Designing a minibinder against an HxlR family transcriptional regulator

The target is an HxlR family transcriptional regulator from Bacteroidota, possibly a single domain of it: MENNENCKIELDDIGFVLKVLGGKWKLYILTSLYFEKKRFKQLERDVIGISPKMLIKELKELEAVGIVNRHTINTVPITVEYSLTENGLTLKPILGQMKQWAVQFKQQLKSDNQ

The starting design is a helical minibinder of 75 residues: PTLAERIVEQFKGLTLEDAQLAAYDIFAVELMEALERMEAEGKSEEDKDRALDEMTAQLSKALPELKRIIAERDQ

Structure prediction before any mutation:
Amino acid sequence: MENNENCKIELDDIGFVLKVLGGKWKLYILTSLYFEKKRFKQLERDVIGISPKMLIKELKELEAVGIVNRHTINTVPITVEYSLTENGLTLKPILGQMKQWAVQFKQQLKSDNQ
Amino acid sequence: PTLAERIVEQFKGLTLEDAQLAAYDIFAVELMEALERMEAEGKSEEDKDRALDEMTAQLSKALPELKRIIAERDQ
Repeated sequence: MENNENCKIELDDIGFVLKVLGGKWKLYILTSLYFEKKRFKQLERDVIGISPKMLIKELKELEAVGIVNRHTINTVPITVEYSLTENGLTLKPILGQMKQWAVQFKQQLKSDNQ
Repeated sequence: PTLAERIVEQFKGLTLEDAQLAAYDIFAVELMEALERMEAEGKSEEDKDRALDEMTAQLSKALPELKRIIAERDQ
């Protein structure tokens, strides 16, 4: 009973992480935005292989959960910029740890295959 | 008019690079607004996806079209 409740709560928390960060593209987008705010074309260039359609869908989801800001500037022609919210910036140390893990794990995979 | 025609008509003197940047930004604004509008109208996921494909095709066509139009202008 109590162990089942704790397991259920932990799976709900991981489920929320998947809702915010899940999918093929969201972590790439967030990583690109940690360096600086970006225009749409800059994001499309940074996230190798994403289509403009998919990028819009991903940005809409990230905006809806409050991780990404969209700022439309009435220049001529119009300009749109994307940046991380304060909440989005809190993910920086987490992404850093994920990067560190990936570097070490890839090295282990290369050693195991040699 | 096509997206490329709108850009060249409204923003005379743009370089190809700046016109293509404008195409991306206009696409992003218009696509996001269309998607928000369709969600407010209760459109199905299939209807929204079809509209996104159509607008994405406009962007894909605009990039080479801008190249042709601006090359002709600059001769």

The site combines a nonpolar patch, made of target Phe40, Pro52 and Ile56, with a loop carrying Pro77 and Ile78 and many basic residues: Arg39, Lys41, Lys53, Lys57, Lys60 and Arg70. The binder's second helix covers most of this surface, its third meets target Pro52, Lys53 and Lys57, and its first touches the loop. All structures and effects on binding here are a model's predictions, presumably reasonable but unmeasured. Each variant makes swaps in the parent, the best binder design so far.

The first variant has asparagine in place of Asp25 and glycine in place of Asp53, and predicted affinity falls sharply. The aspartates form salt bridges with target Arg39 and Lys53 respectively, and without them the binder cannot be placed reliably. Losing two acids against a basic surface is a likely cause, though glycine may also loosen the third helix.

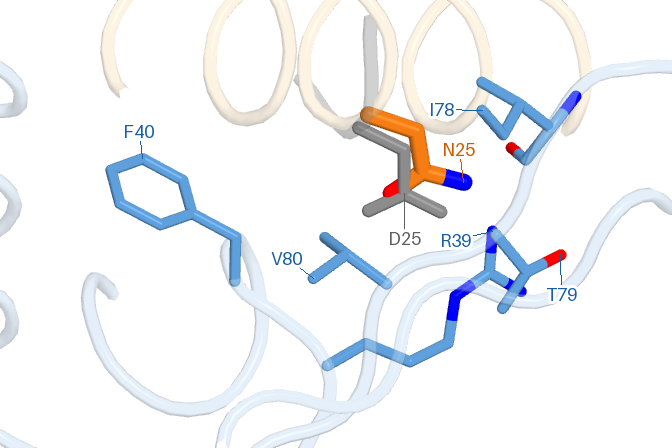
Asparagine in place of binder Asp25, overlaid on the parent's pose near target Arg39, Thr79 and Val80, with the old side chain gray, the new one orange and target residues blue. Throughout, dashed lines are the polar contacts of just the one model drawn; the text counts only contacts that most of the models share.

Tyrosine in place of both Glu39 and Leu52 is expected to hurt. Binder Tyr52 keeps the leucine's contacts with target Lys53 and Lys57 and adds Ile56. However, Tyr39 finds no stable partner to replace the salt bridge to target Lys60, and binder Asp49 loses its bridge to Lys53. The lost charge pairs may outweigh the extra packing.

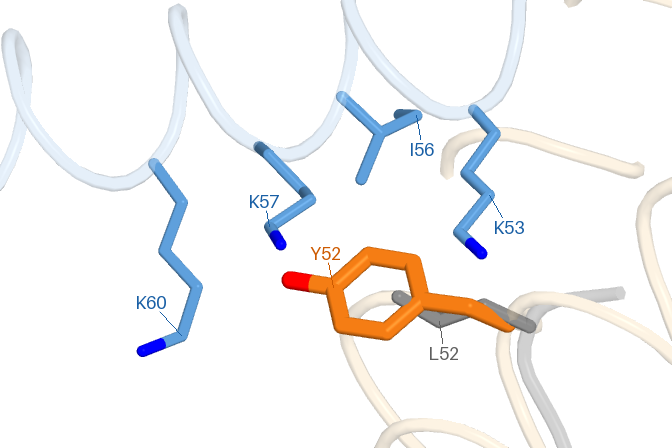
Tyrosine in place of binder Leu52, with target Lys53, Ile56, Lys57 and Lys60.

With aspartate in place of Leu21 and histidine in place of Tyr24, the variant is a poorer predicted binder. Asp21 turns packing against target Lys41 into a salt bridge, and His24, like the tyrosine, lies against target Phe40 and Lys41. Perhaps the new charge pair cannot repay the reduced nonpolar surface.

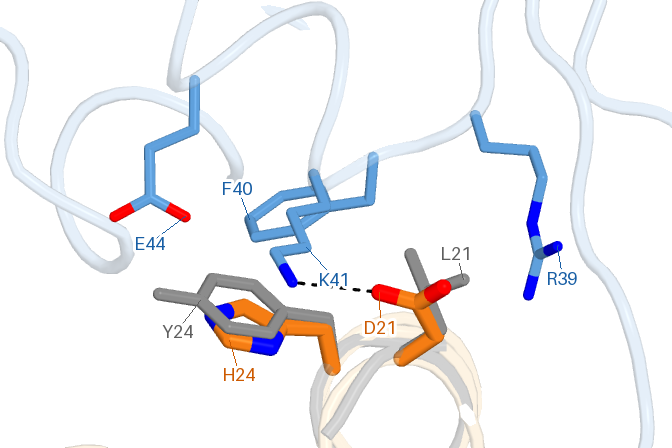
Histidine in place of binder Tyr24 and aspartate in place of Leu21, near target Phe40 and Lys41.

Phenylalanine in place of Asp25, with methionine in place of Leu35, is expected to hurt badly. In the parent, Asp25 pairs with target Arg39 and Leu35 rests against target Lys60; the variant has no dependable pose. A ring cannot supply that charge pair, so suspicion again falls on position 25, although the swaps are not separated.

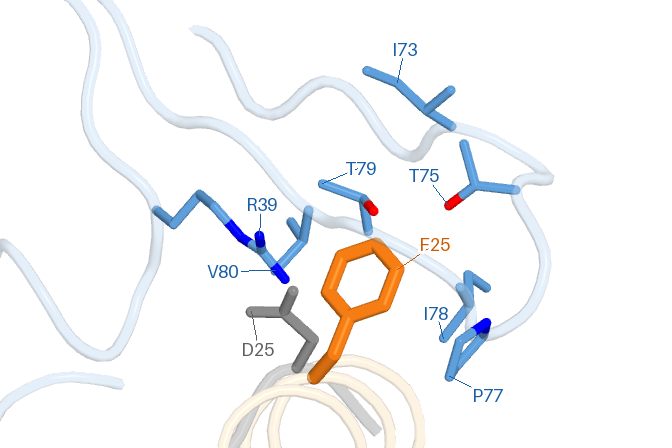
Phenylalanine in place of binder Asp25, overlaid on the parent's pose near target Arg39, Pro77 and Thr79.

Glutamate in place of Leu52 and isoleucine in place of Thr56 give a variant far inferior by the score. Ile56 of the binder still meets target Lys53, but Glu52 only grazes that lysine and leaves Lys57. Binder Leu35 and Leu59 also lose target Lys60 and Pro52. An acid near lysines does not necessarily pair with them, and leucine may better suit their aliphatic stems.

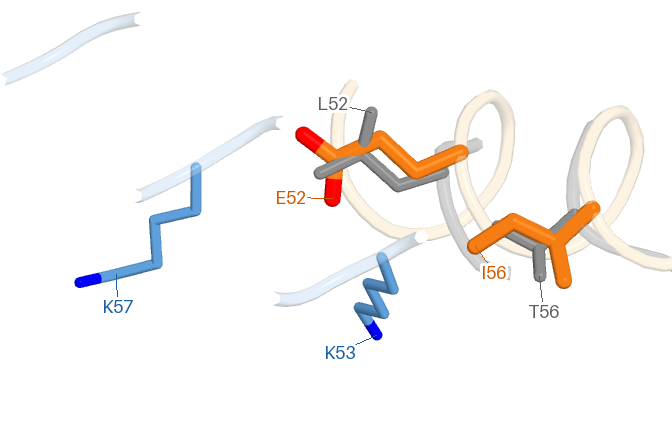
Glutamate in place of binder Leu52 and isoleucine in place of Thr56, with target Lys53 and Lys57.

With isoleucine in place of Ala28 and glutamine in place of Glu36, predicted affinity rises, and this becomes the parent. Where alanine touches only target Phe40, isoleucine also reaches Ile56 and Val80. Binder Tyr24 gains a hydrogen bond to target Glu44, and Asp25 one to the target backbone at Val80. Gln36 gives up the salt bridge to target Arg70, and binder Glu39 loses its bridge to Lys60. The added packing and hydrogen bonds may compensate, but neither swap can be credited alone.

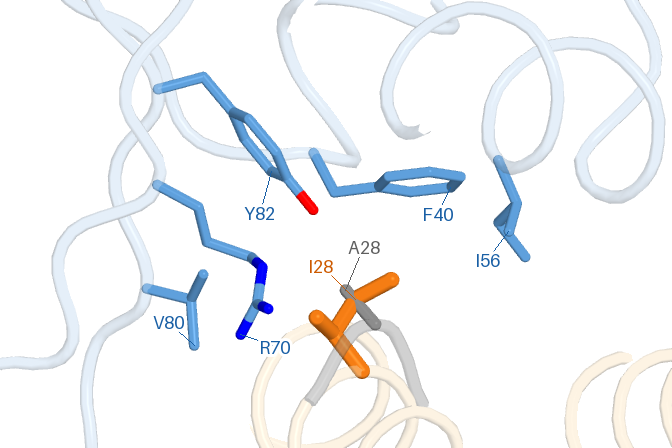
Isoleucine in place of binder Ala28, with target Phe40, Ile56 and Val80.

Arginine in place of Leu21 makes a poorer predicted binder. In this parent the leucine lies against target Arg39 and Lys41. Arginine keeps only the Arg39 contact and brings two positive charges together, which probably explains the cost.

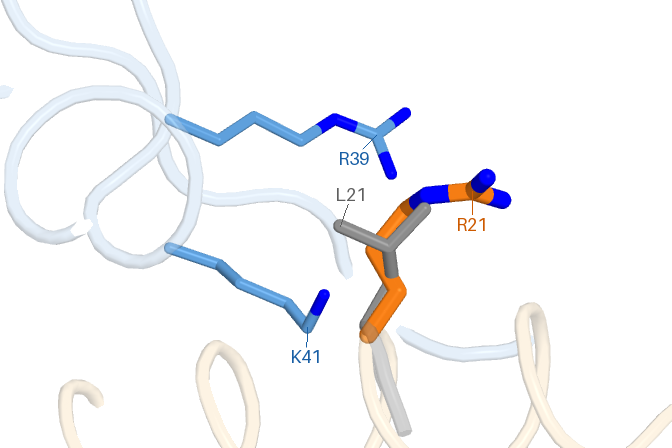
Arginine in place of binder Leu21, beside target Arg39 and Lys41.

Alanine in place of Phe11 is expected to help, and is carried forward. The ring's contacts with target Val76 and Pro77 disappear, and alanine makes no lasting ones. Instead, binder Leu14 and Ile26 settle against Pro77, and Leu21 reaches target Gln42. Removing the bulky ring plausibly lets its neighbours fit the loop better.

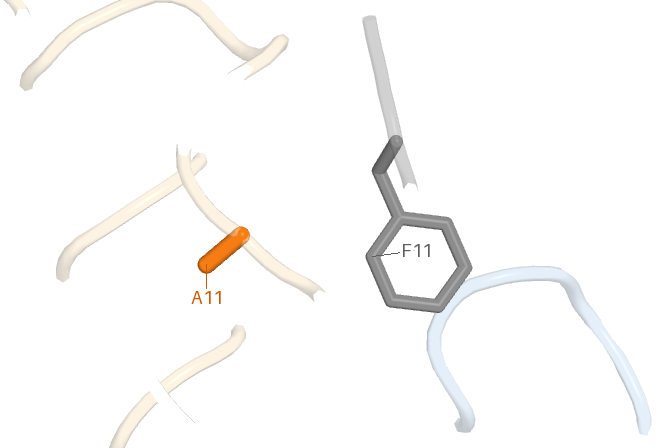
Alanine in place of binder Phe11, with the old binder overlaid on the new pose and no target residue close enough to draw.

Phenylalanine in place of Leu52 lowers predicted affinity. The ring keeps target Lys53 and adds Ile56, and binder Glu17 gains a salt bridge to target Arg45. These gains do not explain the decline.

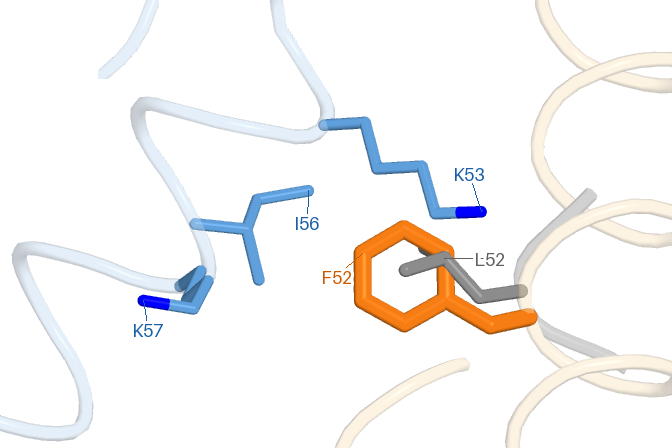
Phenylalanine in place of binder Leu52, with target Lys53, Ile56 and Lys57.

A variant with glutamate in place of Asp25 and valine in place of Ile28 is a much poorer predicted binder. Its position on the target is uncertain, whereas the parent's Asp25 engages target Arg39 and the Val80 backbone, and Ile28 fills the space by Phe40, Ile56 and Val80. Glutamate keeps the charge, so its extra length may spoil the geometry, though valine could contribute.

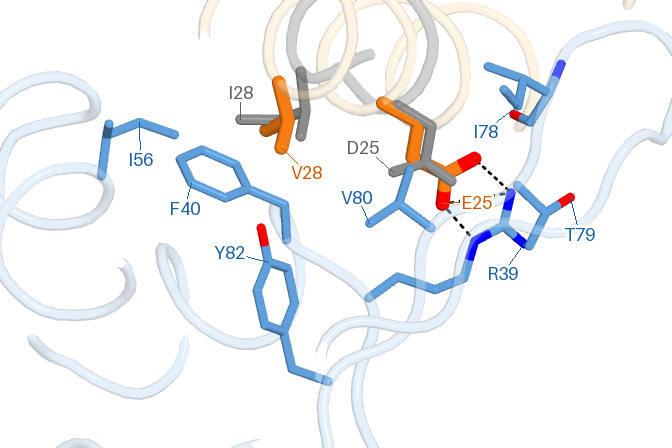
Glutamate in place of binder Asp25 and valine in place of Ile28, near target Arg39, Phe40, Ile56 and Val80.

Tryptophan in place of Ile26, together with serine in place of Ile28, is inferior by the score. Position 26 shifts from target Pro77 to Ile78, while Ser28 keeps target Phe40 but loses Ile56 and Val80. Either leaving the proline or putting a hydroxyl in a nonpolar patch could be responsible.

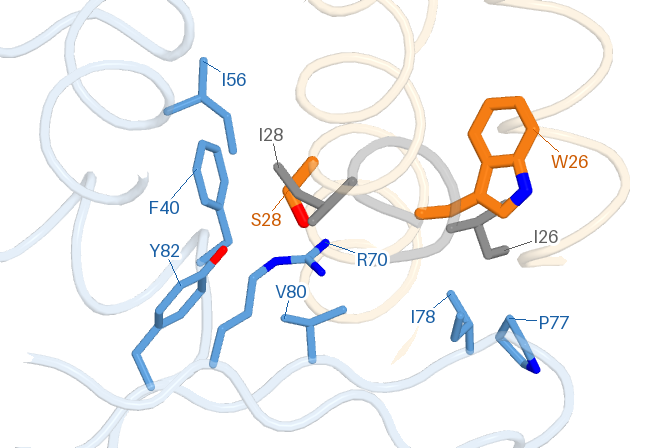
Serine in place of binder Ile28 and tryptophan in place of Ile26, near target Phe40, Ile56, Pro77 and Ile78.

Aspartate in place of Leu21, this time alone, is expected to hurt. Leucine packs against target Lys41 and Gln42, whereas aspartate merely brushes Arg39 and Lys41. Since both charges fare worse here, nonpolar packing seems to be what this position supplies.

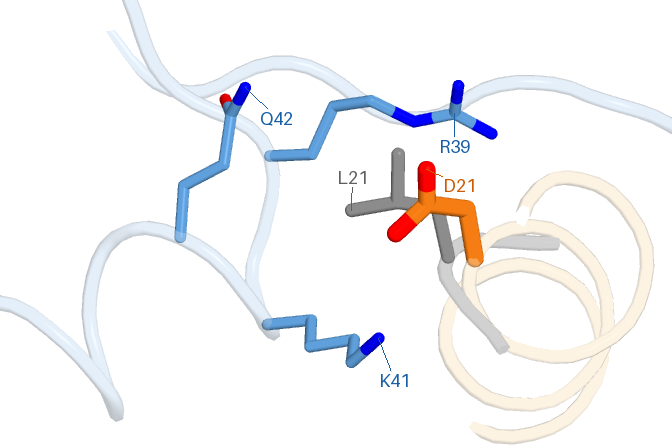
Aspartate in place of binder Leu21, with target Arg39, Lys41 and Gln42.

With alanine in place of Leu14 and glutamate in place of Tyr24, predicted affinity falls steeply. Both position 14 and binder Ile26 lose target Pro77. Glu24 gains a salt bridge and a backbone hydrogen bond with target Lys41, but sits close to the target's acidic Glu44. That repulsion, the uncovered proline or both may be to blame.

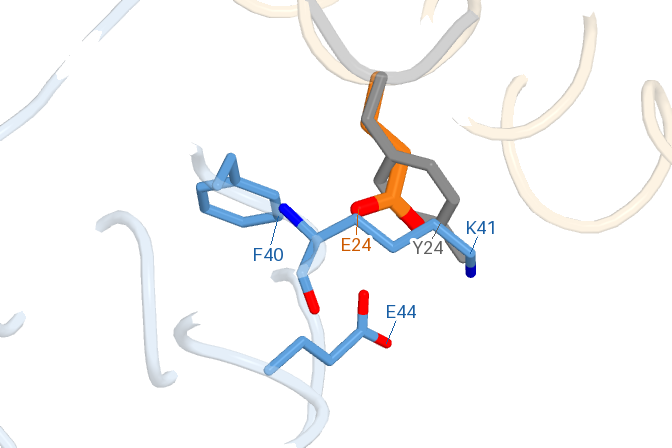
Glutamate in place of binder Tyr24, with target Phe40, Lys41 and Glu44.

Alanine in place of Ile28 and threonine in place of Leu31 make a better predicted binder, which becomes the parent. Ala28 again touches only target Phe40, and Thr31 keeps the leucine's contact with target Ile56. Binder Phe27 regains Phe40, Asp25 adds a hydrogen bond to the Phe40 backbone, and Tyr24 packs against target Glu44. The smaller pair may let the helix seat more closely. Isoleucine at 28 is evidently dispensable, at least alongside Thr31.

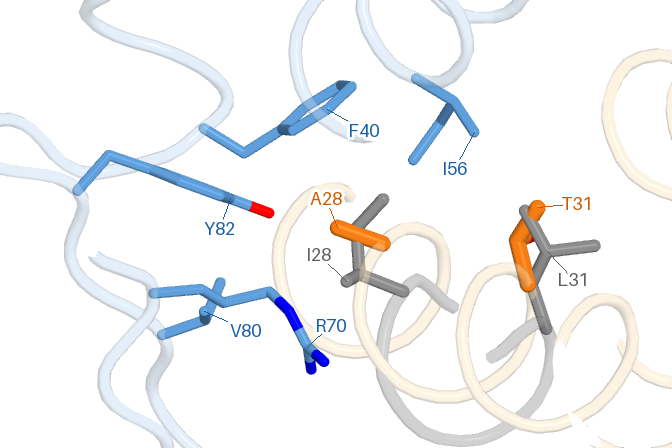
Alanine in place of binder Ile28 and threonine in place of Leu31, near target Phe40, Ile56 and Val80.

Proline in place of Asp25, with histidine in place of Glu39, is far inferior by the score. No trustworthy pose emerges. The swaps remove the acids that pair with target Arg39 and Lys60, and proline, which cannot reproduce the aspartate's hydrogen bonds, may also distort the helix.

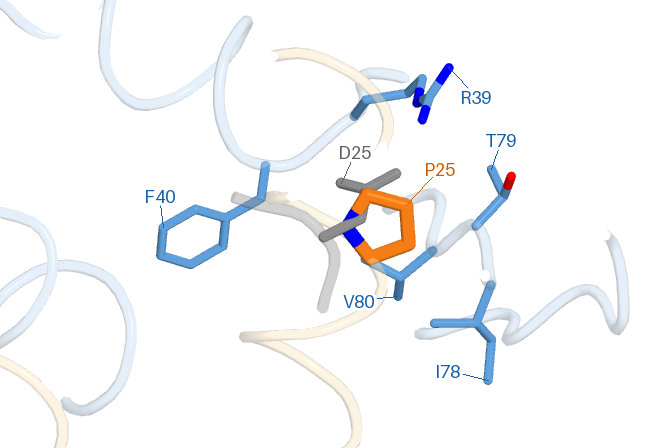
Proline in place of binder Asp25, overlaid on the parent's pose near target Arg39, Phe40 and Val80.

Tryptophan in place of Gln36 leaves predicted affinity about the same, and is not kept. Glutamine hardly reaches target Arg70, while tryptophan lies against target Lys60, Glu63 and Ala64 and hydrogen bonds to Glu63. Binder Tyr24 loses its packing with target Glu44, which may offset the gain.

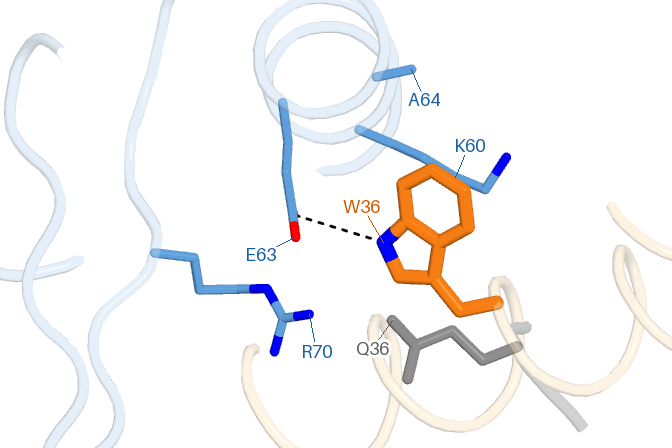
Tryptophan in place of binder Gln36, with target Lys60, Glu63, Ala64 and Arg70.

The best design, a far better predicted binder than the start and confidently modelled at the interface, has alanine in place of Phe11, threonine in place of Leu31 and glutamine in place of Glu36: PTLAERIVEQAKGLTLEDAQLAAYDIFAVETMEALQRMEAEGKSEEDKDRALDEMTAQLSKALPELKRIIAERDQ

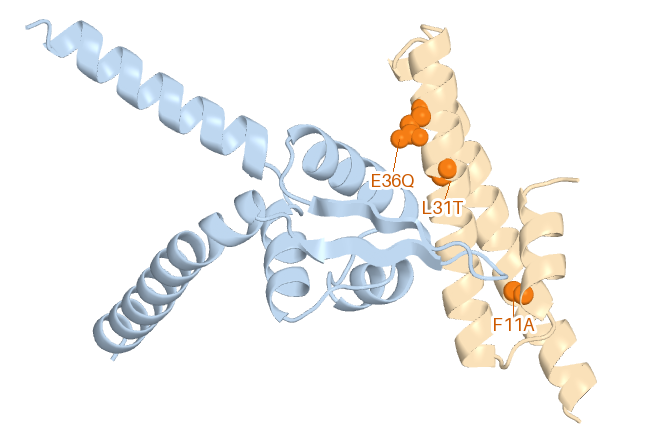
The final complex, with the target pale blue, the binder pale orange and side chains that differ from the start as orange spheres.

The predictions favor a binder anchored by aspartate at 25, pairing with target Arg39 and hydrogen bonding to the backbone at Phe40 and Val80. Every variant replacing it fares far worse, though each carries a second swap. Around it they favor leucine at 21 against target Lys41, aromatic Tyr24 and Phe27 over target Phe40, and nonpolar Leu14 and Ile26 on target Pro77. Small side chains suit binder position 11 and, as a pair, 28 and 31. Binder Glu39, Asp49 and Asp53 answer the target's lysines, with leucine preferred at 52.

The predictions argue against charge at binder position 21, phenylalanine at 11 or 52 and, less certainly because the swaps are paired, glutamate at 24 or 52. Overall they favor a well-seated helix with precisely placed acids over added bulk or contacts.